The target is a HEPN domain-containing protein from Pseudomonadota. Its site combines a helical surface with a short strand whose backbone edge is available for pairing.

Target sequence: MDDSTAIEAMFAHRVGDPREWYKRARALISAARASEERAAEQLDPFEAMEMHRVTSMLYGLALEGLFKALIVLQRHGDPTDSEWCPEARFPKELGTHDLLKLGGMVDAKLPAEFGWELTYFTDAVVWMGRYPCSKSGEEGSIFVDSRAFAKAEAIYKQYSRRFSLSG

The starting design is an 81-residue minibinder: HIEFIDLVVVMPVNDSDEDVKRKKKEADKMKKELLALPKDEKKAKVKELREEMKKEHKKAKEEGKNYVLFKLHLPLDDSNN

Computed backbone of the complex, before any changes:
Amino acid sequence: MDDSTAIEAMFAHRVGDPREWYKRARALISAARASEERAAEQLDPFEAMEMHRVTSMLYGLALEGLFKALIVLQRHGDPTDSEWCPEARFPKELGTHDLLKLGGMVDAKLPAEFGWELTYFTDAVVWMGRYPCSKSGEEGSIFVDSRAFAKAEAIYKQYSRRFSLSG
Amino acid sequence: HIEFIDLVVVMPVNDSDEDVKRKKKEADKMKKELLALPKDEKKAKVKELREEMKKEHKKAKEEGKNYVLFKLHLPLDDSNN
């Protein structure tokens, strides 16, 4: 087996396995919960703001990983199935941080019922949790919505059941 | 030489997208009102509001309410009169 073929096989095993994506999501949701807890300890609104921006990004990344796990499962099946058919190349539709798009690929109810929250978390992943401003800089202010964290938890718990029950 | 001063506005919010949108409009209105002040009055008002926002933040947390945080970045400009 030449090195190119071995690399392609290792890549396909990783990105085509829904459980590998779920492992990332599980670690990220754990980090989001820890970050939320630390942010709740802040008395100064400036410090709370900065921590909640990070918390928002971590919840967004956890949802992104979970949605990608479900998309990979729909597309390629479970690795324990004889019909499991991973691809050697990174699927282009997974190369986005757009949680409305990814959520819609998982379940049409997600953008319909959680459109505001998925838009909020998309912004958090793309810039608000990472950078001083958006690329355009056209936002009127930087804001954090603390009610969105409970919504992210609800989405995560509902849609992660496939992985937590099956291990 | 543009100096800036920051304020984090804390507002309790109910569990609706519409209330978040209303609070966003309130924060924008507050930013507008602050920008209309002369430099020294703007600075003094922001420092006063910072103390109020600390109290609002503590109150919202103690009451278990959801809240929104808005970071306002306000220019302090001698020619802004």

On the target, the helical surface includes P45, F46, M49 and H52, and the strand runs from F143 to D145, with W116 and R147 nearby. The binder lays its second strand along the target's, while its first strand and its helices cover the surroundings. All structures and binding outcomes described here are computational predictions, not measurements. Each round applies changes to the binder and compares the result with the running best, initially the starting design.

Round 1 makes R50K+K54R+K61Y+N66Q, which is computed to be strongly unfavorable. In the binder's second helix, K50 loses the packing that arginine had against the target's F46, while R54 gains a salt bridge to the target's D44. Y61 rests on the target's A40 instead of hydrogen bonding to its backbone, and Q66 still packs on the target's R147. The lost contacts may outweigh the new salt bridge, but no single change can be blamed. The starting design stays.

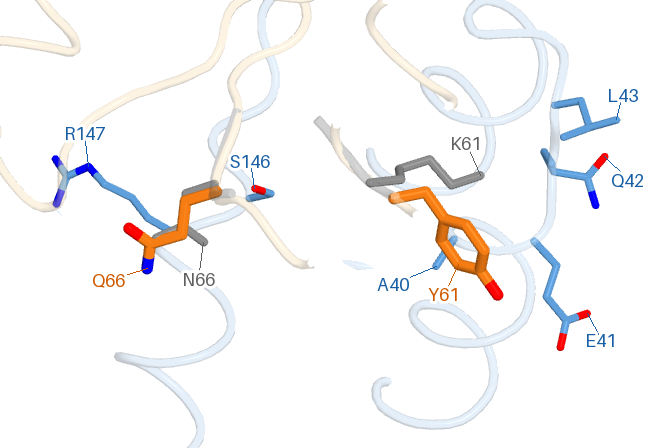
Close-up of K61Y+N66Q near target residues A40, Q42, S146 and R147, with old side chains in gray, new ones in orange and the target's residues in blue. Dashes in these pictures mark polar contacts in a single prediction; the text follows the consensus of the predictions, so the two can differ.

In round 2, K24R+L69Q is computed to be unfavorable and is dropped. R24, in the first helix, lies against the target's F143 as lysine did. On the second strand, Q69 keeps its backbone bond to the target's V144 but stops packing on that side chain, and it hydrogen bonds to the target's H52 as the binder's Y67 ceases to. A polar amide is plausibly a poor fit beside the target's nonpolar M49.

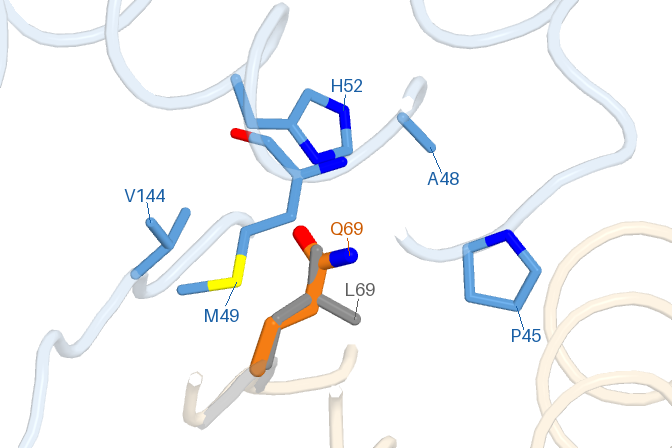
Close-up of L69Q with target residues M49, H52 and V144.

Round 3 tries K24I+H57N, and the pair is computed to be favorable. I24 packs on the target's F143, offering the ring a purely hydrocarbon partner. In the second helix, H57 hydrogen bonded to the backbone of the target's L43; N57 reaches the backbone of both Q42 and L43 and still touches P45. A compact amide suits an exposed loop backbone, though either change could supply the gain. Both enter the running best.

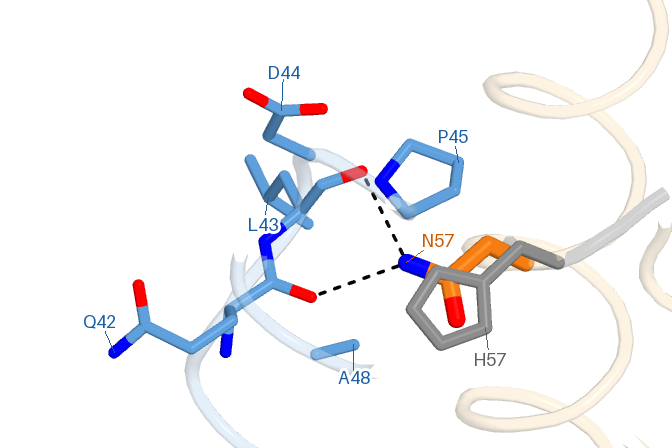
Close-up of H57N with target residues Q42, L43 and P45.

Y67F+L69M, in round 4, is also computed to be favorable. Without its hydroxyl, F67 cannot hydrogen bond to the target's H52, but it keeps its packing on H52 and S146 and its backbone bonds to S146. The flexible M69 gives up side-chain contact with the target's V144 and extends to P45 and A48, still touching M49 and H52. The result suggests that nonpolar coverage serves this patch well without the hydroxyl's bond. Both changes are carried forward.

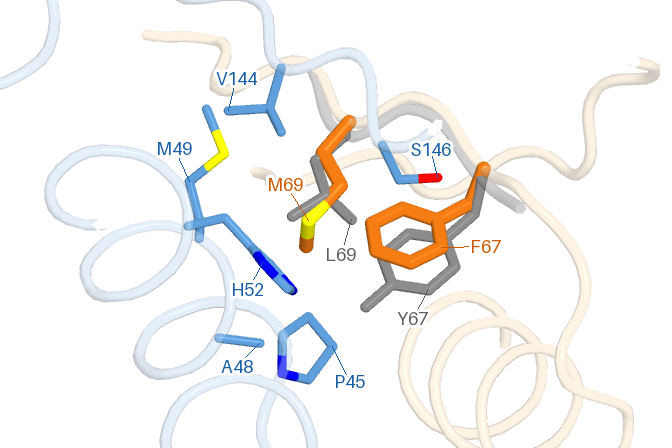
Close-up of Y67F+L69M with target residues P45, A48, M49, H52 and S146.

Round 5 restores two starting residues with N57H+M69L, a combination computed to be unfavorable. H57 packs on the target's L43 and P45 but makes none of asparagine's hydrogen bonds to the loop. L69 returns to the target's V144 and lets go of P45, A48 and H52. Either loss could account for the decline, and the running best keeps N57 and M69.

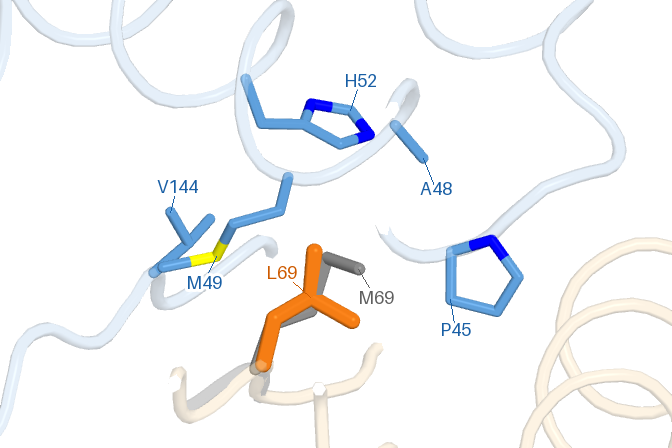
Close-up of M69L with target residues P45, A48, M49, H52 and V144.

For K71M+H73Y, in round 6, the computed effect is neutral. K71, on the second strand, formed a salt bridge with the target's E50 but also sat near the like-charged R53. M71 sheds both interactions, packs on the target's F46 and M49, and retains the backbone bond to I142, so gains and losses may cancel. Position 73 has no lasting contact with the target as either residue. Neither change is kept.

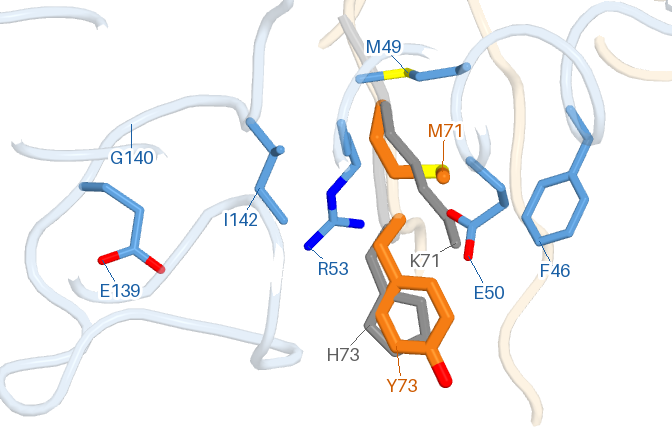
Close-up of K71M+H73Y with target residues F46, M49, E50, R53 and I142.

Round 7 introduces D15E+D17G and is likewise computed to be neutral. In the loop before the first helix, E15 loses the salt bridge to the target's K151, while its backbone hydrogen bonds to R147. G17 gives up packing on the target's W116 and a salt bridge to R147, but also removes a negative charge from beside the target's E117. Neither aspartate appears indispensable, and the running best is unchanged.

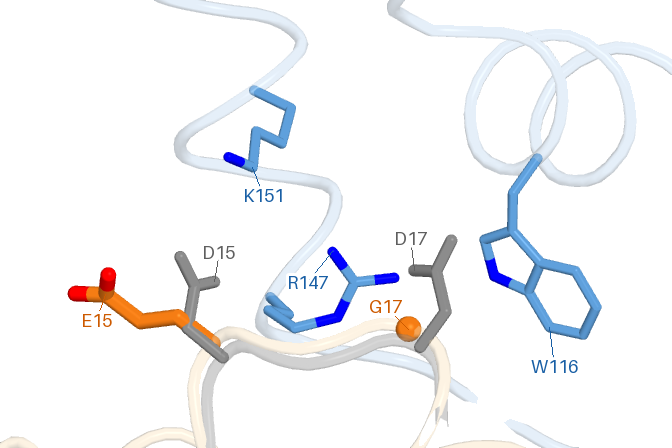
Close-up of D15E+D17G with target residues W116, R147 and K151.

In round 8, V8M+K71M is computed to be strongly unfavorable and is discarded. M8, on the first strand, touches the same target residues as valine: P45, F46 and M49. M71 again loses the salt bridge to the target's E50, this time packing on M49 and I142. Because K71M was tolerated in round 6, suspicion falls on V8M. The contacts do not explain so large a drop, although a short, branched valine may fit here and support the strand better.

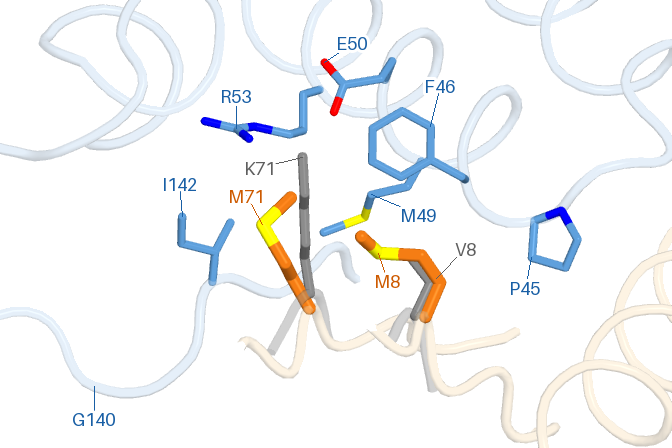
Close-up of V8M+K71M with target residues P45, F46, M49, E50 and I142.

Round 9 combines D17A+I24L+K54R+M69L, with a result computed to be favorable. A17 keeps contact with the target's W116 and removes the charge near E117, at the cost of the salt bridge to R147. L24 packs on the target's W116 and F143, as isoleucine did. R54 adds a salt bridge to the target's D44 while staying on P45, and L69 sits against M49, H52 and V144.

All four changes pass into the running best, with no way to divide the credit. K54R and M69L each appeared in an unfavorable set earlier, which shows why a group's outcome cannot be assigned to every member. The return of leucine also hints that losing N57 was the larger problem in round 5.

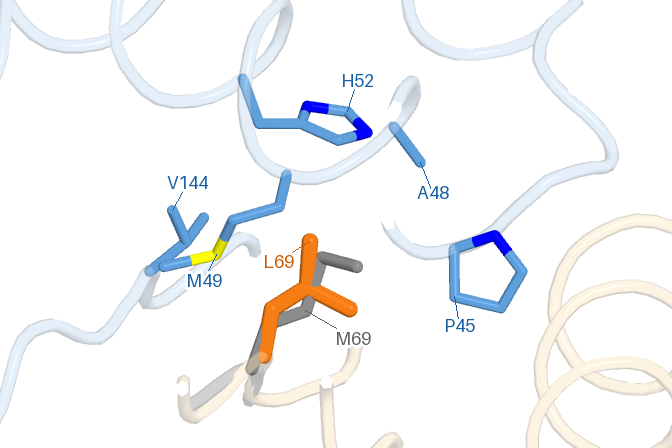
Close-up of M69L with target residues P45, A48, M49, H52 and V144.

D15I+K21Y+L24S+F67P, in round 10, is computed to be strongly unfavorable. I15 cannot form the salt bridge to the target's K151. Y21 and S24 both fall out of stable contact, withdrawing their packing from the target's W116 and, for position 24, F143. Proline has no backbone NH to donate, and P67 loses the hydrogen bonds to the target's S146. Damage to both helix packing and strand pairing probably contributes, and the set is dropped.

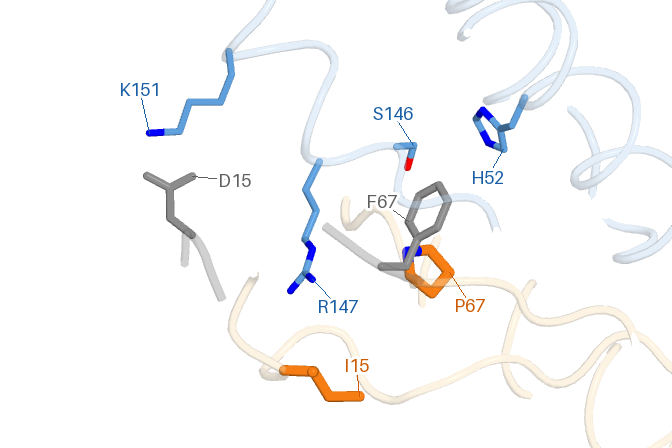
Close-up of D15I+F67P with target residues H52, S146, R147 and K151.

Round 11 tests L24F+F67A, which is computed to be strongly unfavorable as well. F24 retains the target's F143 but loses W116, so the larger side chain buys no extra coverage. A67 preserves the backbone bonds to the target's S146, yet its methyl group no longer packs on H52 or S146. Alanine also favors strands less than phenylalanine does. Either position may be responsible, and the running best stands.

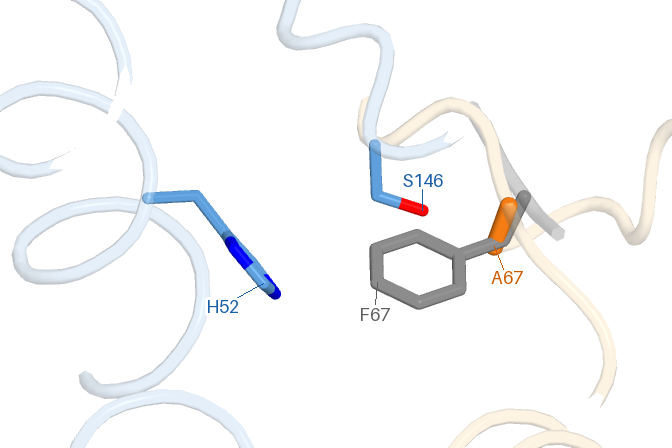
Close-up of F67A with target residues H52 and S146.

In round 12, the computed effect of D15F+R54I is strongly unfavorable, and the pair is rejected. D15 and R54 formed salt bridges with the target's K151 and D44, respectively, which hydrophobic replacements cannot do. Leaving those charges without partners may be costly, but the variant cannot be placed reliably on the target, so its new contacts are unknown.

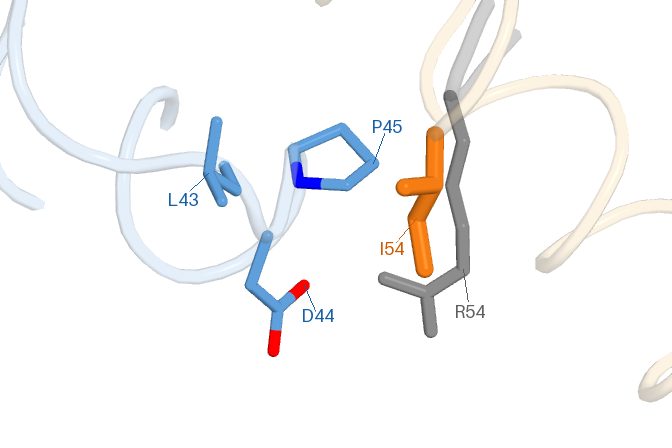
Close-up of R54I with target residues L43, D44 and P45.

Round 13 makes A17S+R54K+F67I+K71L and is computed to be neutral. S17 still touches the target's W116, and K54 stays on P45 without the salt bridge to D44. L71 packs on the target's I142 and removes the charge near R53. I67 loses the ring's packing on the target's H52 but keeps the backbone bonds to S146. Since A67 lost the same packing, round 11 may reflect F24 or alanine's weaker strand preference more than the missing ring. The set is not adopted.

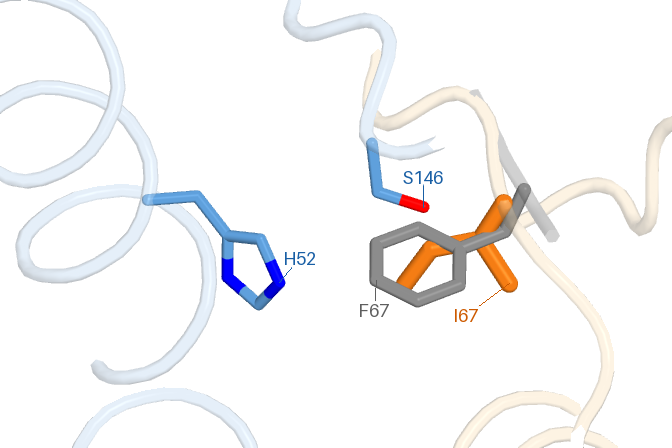
Close-up of F67I with target residues H52 and S146.

R54K+F67T+F70S+K71Y, in round 14, is again computed to be neutral and leaves the running best in place. K54 once more lacks the salt bridge to the target's D44. S70 only grazes the target's S141, on which phenylalanine packed, while Y71 packs on I142. T67 maintains the backbone bonds to the target's S146 without packing on H52. Threonine, like isoleucine, is beta-branched and suits strands, supporting the inference that backbone geometry matters more than an aromatic ring here.

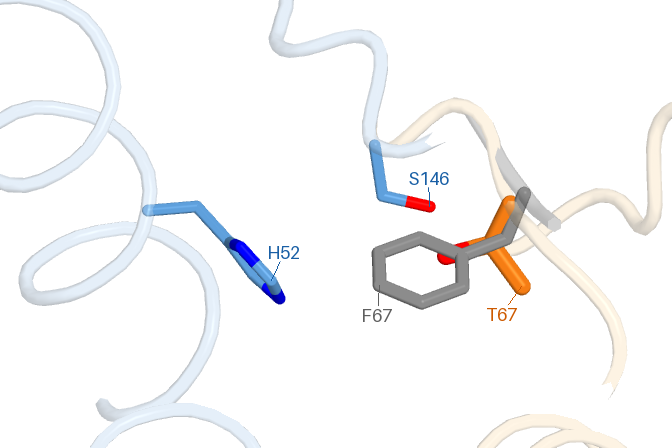
Close-up of F67T with target residues H52 and S146.

Round 15 applies V8E+K61S+N66D+L69I, computed to be unfavorable. E8 keeps valine's contacts but brings a charge against the target's nonpolar P45, F46 and M49, where shedding water is likely to be costly. S61 hydrogen bonds to the backbone of the target's A40 instead of Q42, and D66 loses the hydrogen bond to S146. I69 exchanges packing on the target's H52 and V144 for A48. The causes cannot be separated, and none of these changes is retained.

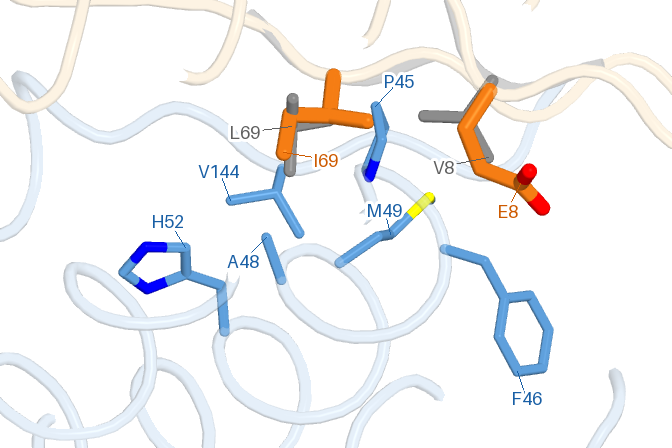
Close-up of V8E+L69I with target residues P45, F46, A48, M49, H52 and V144.

In round 16, K21E+K71Y is computed to be neutral. E21 hydrogen bonds to the target's W116 where lysine packed against it, and the binder's L24 loses its contact with that ring. Y71 packs on the target's I142, keeps the backbone bond to it and avoids the charge near R53. These exchanges bring no net predicted gain, so the pair is not kept.

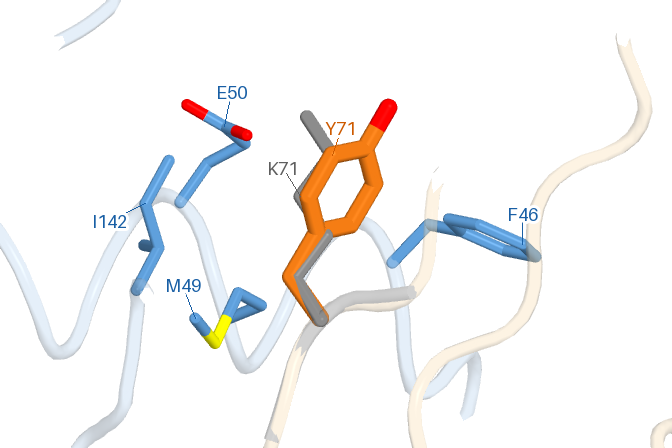
Close-up of K71Y with target residues F46, M49, E50 and I142.

The best design overall comes from round 9 and differs from the start by D17A+K24L+K54R+H57N+Y67F. Relative to the start it is computed to be strongly favorable, and its interface is predicted with confidence.

Final sequence: HIEFIDLVVVMPVNDSAEDVKRKLKEADKMKKELLALPKDEKKAKVKELREEMRKENKKAKEEGKNFVLFKLHLPLDDSNN

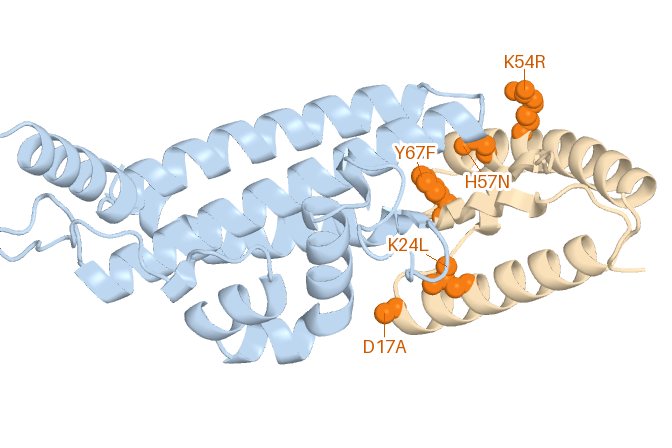
The whole final complex, with the target in pale blue, the binder in pale orange and the side chains that differ from the start as orange spheres.

The predictions favor a binder that pairs its backbone at positions 67, 69 and 71 with the target's S146, V144 and I142. Position 67 takes phenylalanine, with isoleucine or threonine tolerated in combination, while position 69 suits leucine or methionine and position 71 accepts varied side chains. Around this strand, the favored designs put valine at position 8 against the target's P45, F46 and M49, leucine or isoleucine at 24 against W116 and F143, and a small residue at 17. At the polar rim, they offer N57 to the backbone of the target's Q42 and L43, arginine or lysine at 54 near D44, and D15 to K151.

The predictions argue against proline or alanine at binder position 67, glutamine at 69, methionine or glutamate at 8, serine or phenylalanine at 24, and hydrophobic residues at 15 and 54. Each of these was tested only alongside other changes, so the individual cautions remain inferences.